# Minibinder variants against a Bacillales arsenical resistance operon repressor

The target was the arsenical resistance operon repressor from Bacillales.

Target sequence: MNGMKPVEIFKALGNDTRLQILEWLKDPEKHFSPQPEEVSDFQQAGVCVTQFHKKLNVTQSTASQHLTILLRAGLVTAKRHGRWTYYKRNEEAFHQLKGMIEHDV

Starting binder sequence: MKKKISKELAEKLVEREKESMAQVDPELAEEWSEELRKALESGKLSEFNLISATFAAEEGYAEGVLTEEEFEALLDALQ

Modelled complex:
């Protein structure tokens, strides 16, 4: 598992809020409101950080920190566009994690 | 970093990061804020440090801890 820290990944996954975020990011079109034209394609742009706190019913600061925990674990990727950060599920990370679980855990 | 920021502004960012993360994970709040402090002192910010610093600046401005001038200076330095 090159570059992966299994303990940090499992710590990031060990939270119901973060698991919910990841579930929504599997199919963002089903779960999130439309975004402005320049970031309207969730597959290209990702989901704006501001959409998570509303769905989670927490402050934006709290939602942002959950997303940062996922980001540092490598489970999501982030891109800034204008003033806000947009997040996508990191499918390559989950592919590697699946293999690690099957063979090493 | 493109530009150095003052020690005072760096400390404001570090404190904002600490306070924000403490709502989620107090142990990470200590660890990540200290990591950010070291990165700002060295001027060598990883991608994660840049994201953390940017969120701390945005939050500090929204909460009234940073003036508009301080916020703009931070955004310029963190490009």

The structures described here were predicted and every binding outcome was computed from them, with nothing measured in the laboratory.

1. V24W, in the binder's first helix, was computed to be unfavorable relative to the starting design. Valine had rested against target T62 and Q65, whereas the tryptophan variant could not be placed with confidence. The indole was probably too large for this spot, and the starting sequence remained the working design.

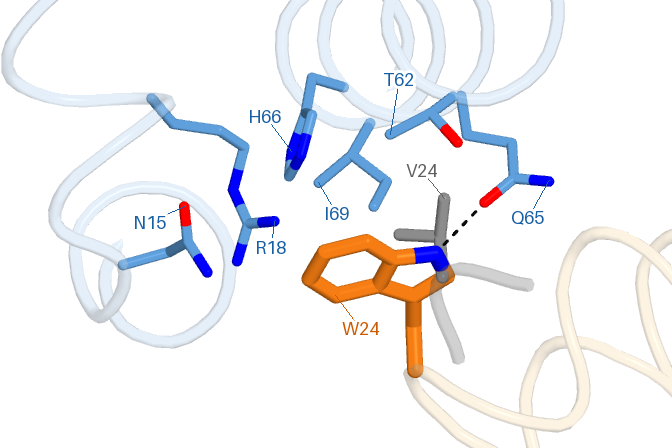
V24W is shown with the old side chain in gray, the new one in orange, and target residues including T62, Q65 and H66 in blue. Throughout, dashed lines are the polar contacts of just the one model drawn; the text follows the consensus of the predictions, so the two can differ.

2. Q23F, also in helix 1, was computed to be neutral and was not kept. Glutamine had only grazed target T62, and phenylalanine found no lasting partner, so the added ring had little opportunity to contribute.

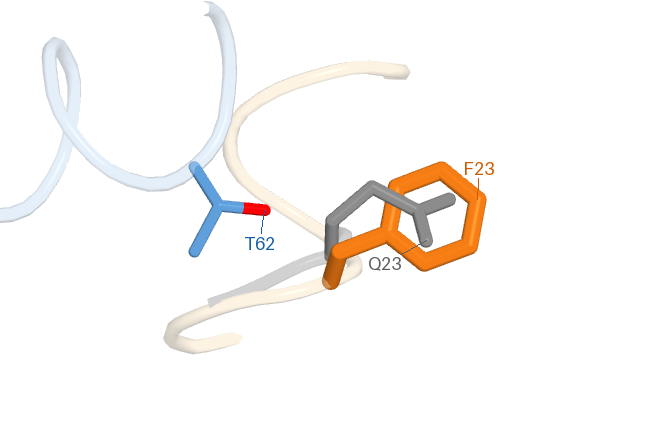
Q23F is shown with target T62.

3. The helix 1 substitution S20R was computed to be unfavorable and was dropped. Serine had formed hydrogen bonds with target S61 and Q65 while lying against Q65. With arginine, no reliable binding arrangement emerged, suggesting that a long, charged side chain fitted poorly where a small hydroxyl had sat.

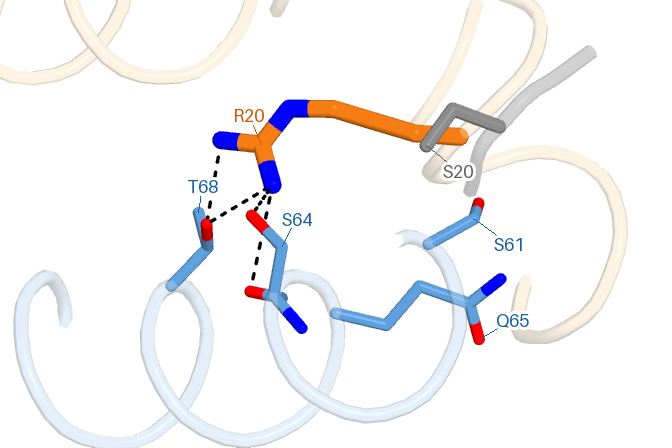
S20R is shown with target S61, S64, Q65 and T68.

4. R16F, a turn earlier in helix 1, was computed to be favorable and entered the working design. Arginine had made no consistent contact with the target, and phenylalanine just brushed target S61. So light a touch did not readily explain the gain.

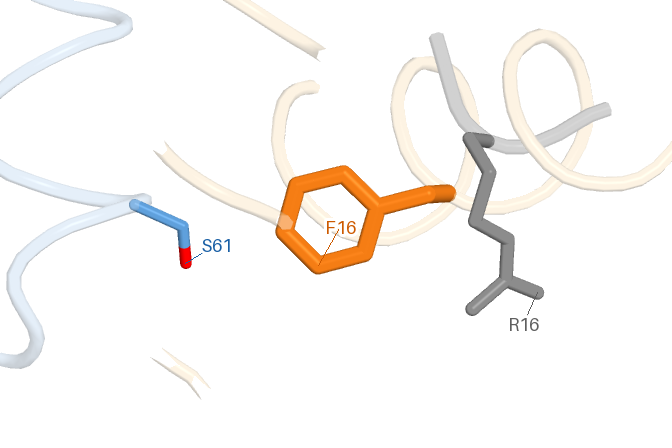
R16F is shown with target S61.

5. In helix 2, W32S was computed to make little difference, and tryptophan was retained. Its ring had covered target T68, I69 and R72, while serine scarcely reached R72. However, binder L28 now leaned on that arginine and binder E31 formed a salt bridge with it, which may have offset the lost packing.

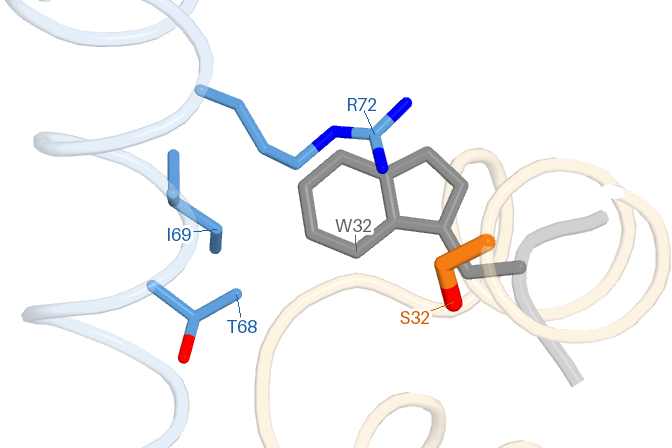
W32S is shown with target T68, I69 and R72.

6. Shortening an acidic side chain in helix 3 with E59D was computed to be favorable, and the substitution was carried forward. Aspartate preserved the hydrogen bonds to target Q60 and S64 and the packing against Q60 and S61, but gave up packing against S64 and a bond to the S61 backbone. Binder F16 settled onto target S61, and binder F55 shifted from target S64 to T85. The shorter carboxylate may have held the polar patch while letting its neighbors seat better.

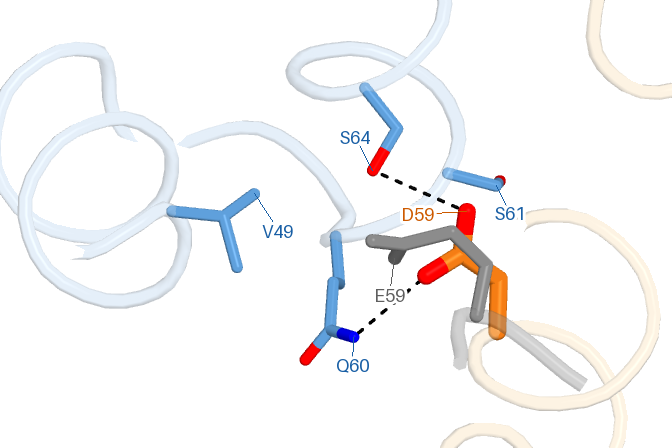
E59D is shown with target V49, Q60, S61 and S64.

7. E63L, further along helix 3, was computed to be strongly unfavorable and was rejected. Glutamate had hydrogen-bonded to the backbone of target Q60 and S61 and to the S61 side chain. Leucine had no group capable of this and made no stable contact. Binder F16 and F48 also lost their packing against target S61 and T68, respectively, and binder E58 lost its salt bridge to target R80. The glutamate therefore seemed to help position the wider interface.

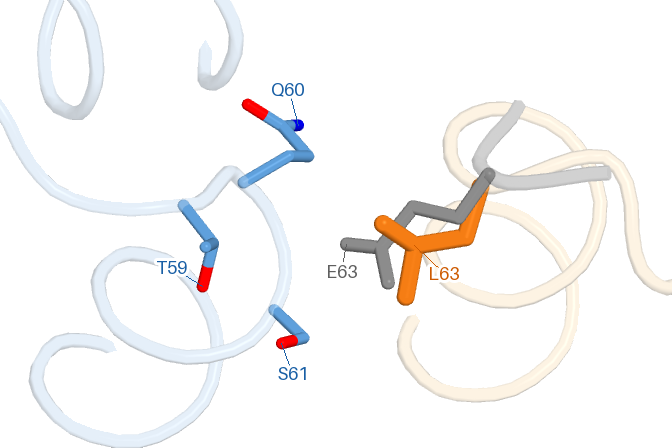
E63L is shown with target T59, Q60 and S61.

8. The helix 2 variant L28F was computed to be markedly unfavorable, so leucine stayed. Its hydrophobic contact with target I69 disappeared, and phenylalanine found no steady replacement. New contacts from binder F55 to target T68 and from binder E58 to target T85 did not make up the difference. Since both side chains were nonpolar, the size and rigid shape of the ring were the likely problem.

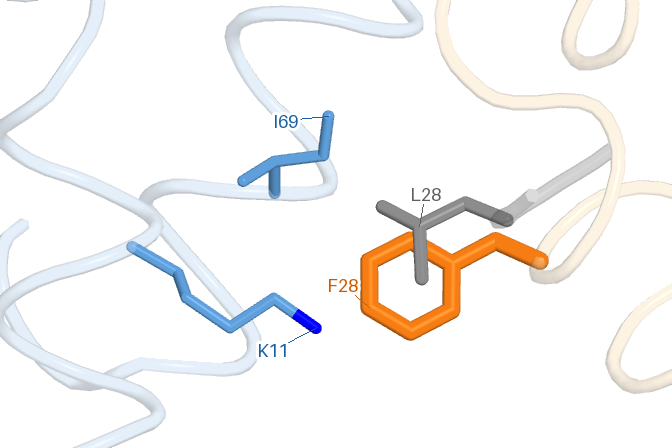
L28F is shown with target K11 and I69.

9. For F71Q in helix 4, the computed effect was neutral, and the working design was unchanged. Phenylalanine had only skimmed target R83 in this model, and glutamine made no persistent contact, so there was apparently little to lose.

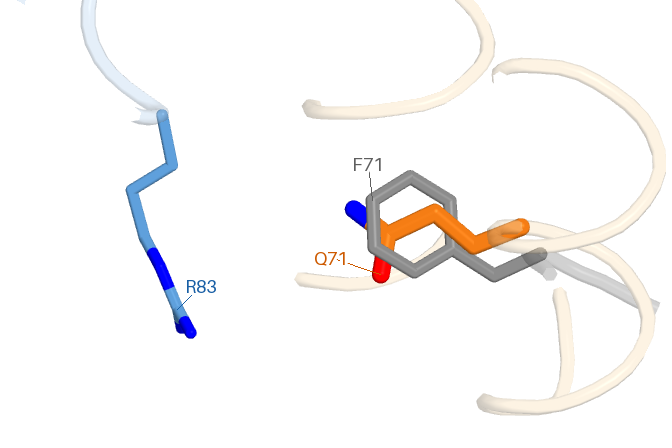
F71Q is shown with target R83.

10. L75M, also in helix 4, was computed to be favorable and was adopted. Neither leucine nor methionine touched the target consistently in this comparison, leaving the improvement unexplained by the contacts.

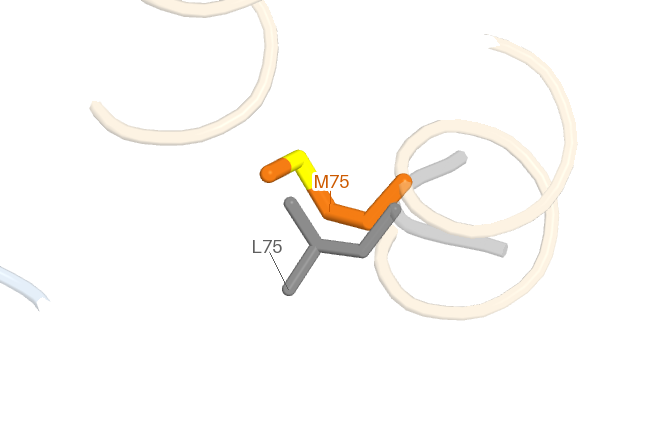
L75M is shown with no target residue near enough to be drawn.

11. D59E, which restored the original helix 3 residue, was computed to be strongly unfavorable. Glutamate still lay against target Q60 and S61 but lacked aspartate's hydrogen bonds to target Q60 and S64. It had made those bonds in an earlier background, so the longer side chain was capable of them, though perhaps less easily. Aspartate was preferred in both comparisons and remained in place.

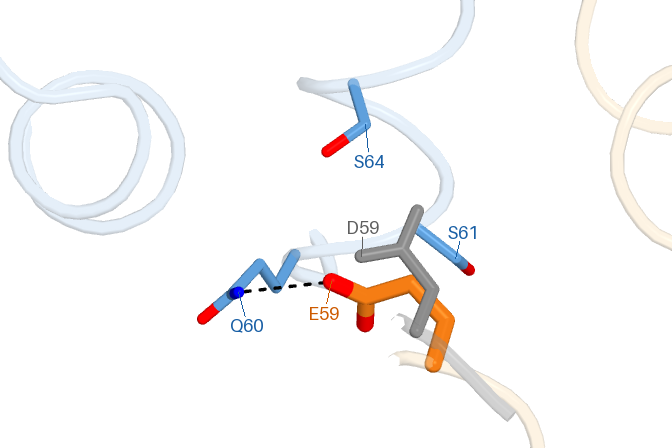
D59E is shown with target Q60, S61 and S64.

12. F48H, early in helix 3, was computed to be roughly equivalent to the working design and was not taken up. Phenylalanine had contacted target T68 and R72, and histidine kept only R72. A new hydrogen bond from binder S52 to that arginine may have compensated for the smaller, more polar ring.

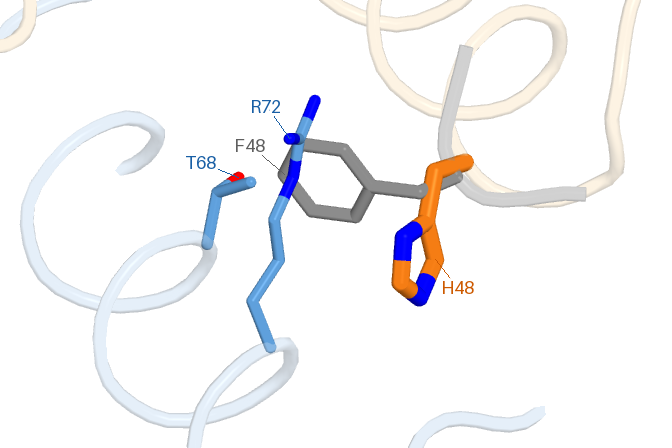
F48H is shown with target T68 and R72.

13. Enlarging a helix 3 side chain with A62I was computed to be unfavorable, and alanine was kept. Alanine had hardly met target Q60, whereas isoleucine pressed against both Q60 and W84 of the target. The branched side chain may have crowded the polar contacts of nearby binder D59 and E63, or suited the helix less well, although no lost contact confirmed this.

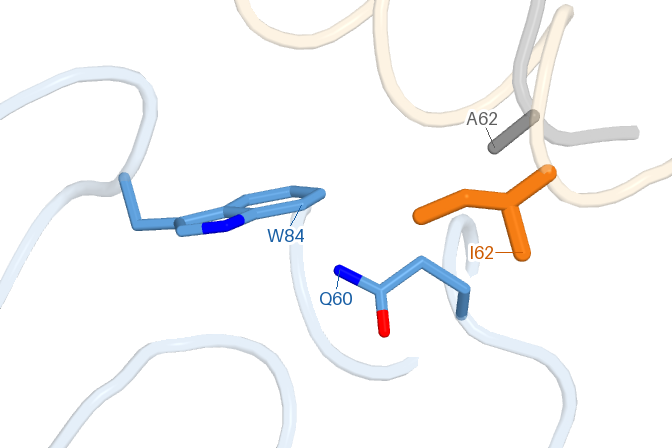
A62I is shown with target Q60 and W84.

14. E17D in helix 1 was computed to be unfavorable and was set aside. Aspartate maintained glutamate's hydrogen bond to target Q65 and added a backbone-mediated one, but binder S20 lost its own bond to Q65. The shorter acid may have imposed a poorer local geometry around that glutamine.

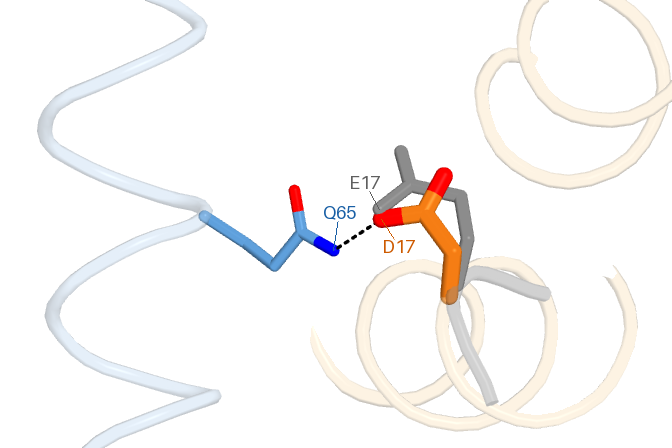
E17D is shown with target Q65.

15. The helix 1 substitution S20T was computed to be unfavorable, leaving serine in the working design. Threonine retained the hydrogen bond to target Q65 and added packing against target S61. Taken with S20R, this suggested that the position had little room, even for an extra methyl group.

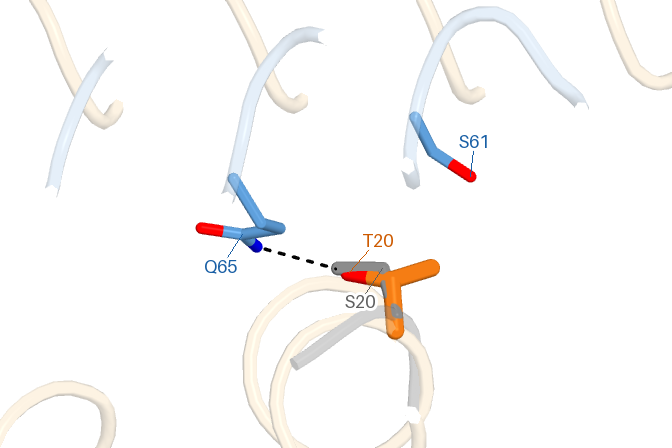
S20T is shown with target S61 and Q65.

16. F55V, in the middle of helix 3, was computed to be favorable and joined the working design. Valine contacted target T85 as phenylalanine had. Elsewhere, binder F48 gained packing against target L71 and binder I51 against target A78. Binder S20 exchanged its hydrogen bond to target Q65 for packing, and binder E58 lost its salt bridge to target R80. Removing the bulky ring plausibly let the helix sit closer, with the new packing outweighing the polar losses.

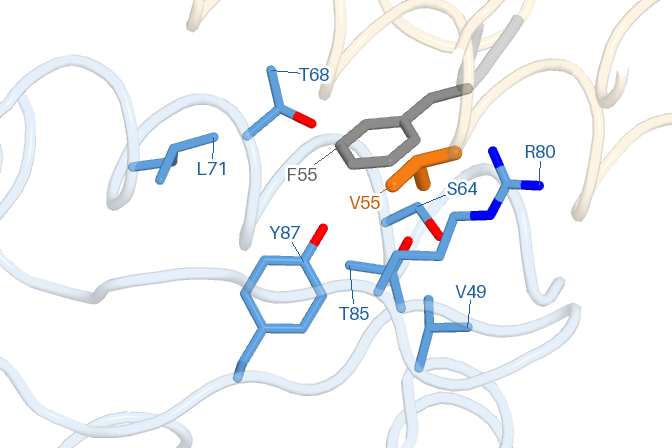
F55V is shown with target residues including S64, T68, L71, R80 and T85.

17. M75D in helix 4 was computed to have no clear effect, and methionine stayed. By this stage methionine lay against target R80, and aspartate replaced that contact with a salt bridge. Binder T54 and E58 also engaged R80 and binder A62 reached target W84, while binder I51 left target A78. Charge pairing seemed to offer no net advantage, perhaps because of the cost of removing water from the charged groups.

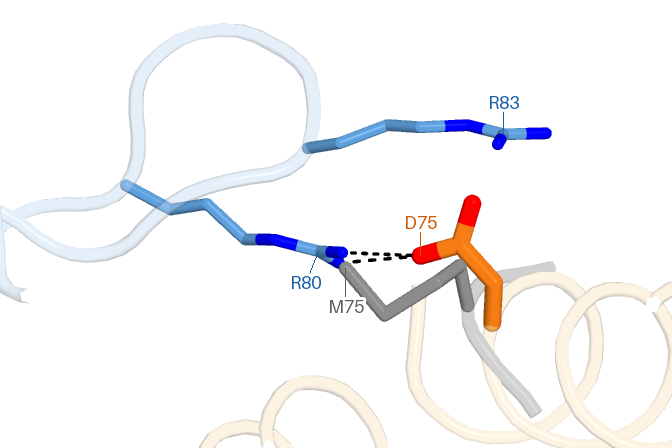
M75D is shown with target R80 and R83.

18. The computed outcome of E58M in helix 3 was neutral, and it was not carried forward. Glutamate had packed against target W84 and T85 and hydrogen-bonded to the side chain and backbone of T85. Methionine instead lay along target R83 and W84. Binder E72 gained a salt bridge to target R83, and binder T54 replaced binder M75 against target R80. The two arrangements appeared to balance out.

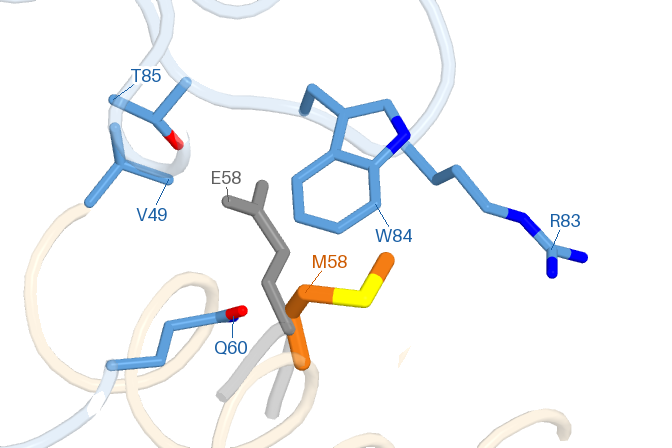
E58M is shown with target residues including R83, W84 and T85.

19. E17H in helix 1 was computed to be neither favorable nor unfavorable, and glutamate remained. In this background both residues made only glancing contact with target Q65, so the exchange probably altered little at the interface.

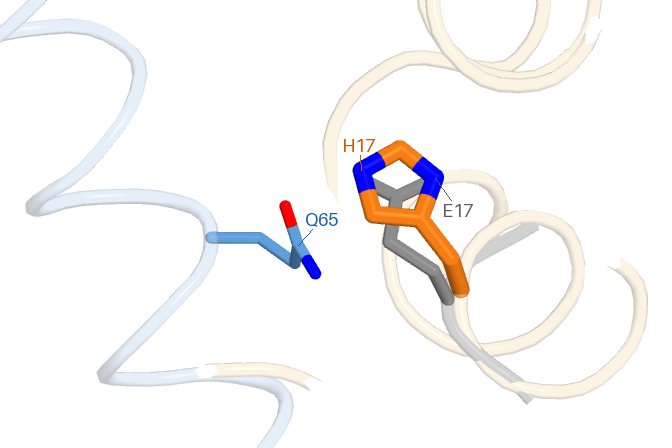
E17H is shown with target Q65.

The best design overall was R16F+E59D+L75M+F55V. It was computed to be far more favorable than the starting design, and its interface was predicted with confidence.

Final binder sequence: MKKKISKELAEKLVEFEKESMAQVDPELAEEWSEELRKALESGKLSEFNLISATVAAEDGYAEGVLTEEEFEALMDALQ

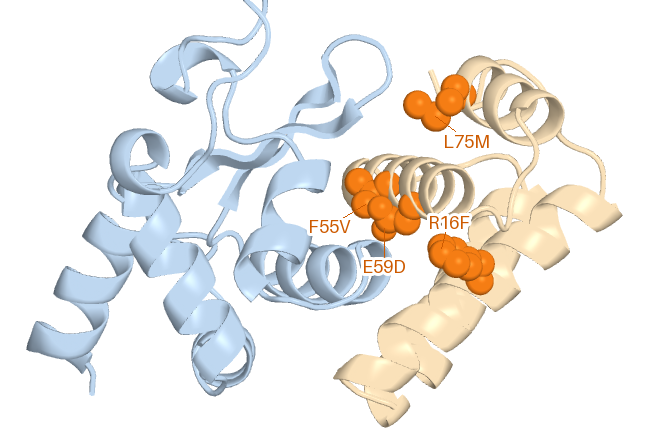
The final complex is shown with the target in pale blue, the binder in pale orange, and side chains that differ from the start as orange spheres.

The predictions favored acidic hydrogen-bonding groups facing the target's Q60, S61 and S64. Binder position 59 did best with the short reach of aspartate, and position 63 did far better with glutamate than with leucine. Against target Q65 and I69, the preference was for modestly sized binder side chains: serine at 20, valine at 24 and leucine at 28. Valine was preferred to phenylalanine at binder position 55, where it was accompanied by added packing of binder F48 and I51 against target L71 and A78. Binder F16 and M75 were also favored, for less evident reasons.

The models tolerated the substitutions tried at binder positions 23, 32, 48, 58 and 71, as well as E17H and M75D, generally where contact was light or neighbors gained new contacts. Binder M21 packed against target Q65 and I69, and binder E35 and E68 formed salt bridges with target R72 and R83, respectively, but none of these was varied. The predictions argued against adding bulk at binder positions 20, 24, 28 and 62, shortening the acid at 17, lengthening it at 59, or replacing it with a nonpolar group at 63. Overall, they favored side chains sized to the available space, with the hydrogen bonds around target Q60 and S61 kept intact.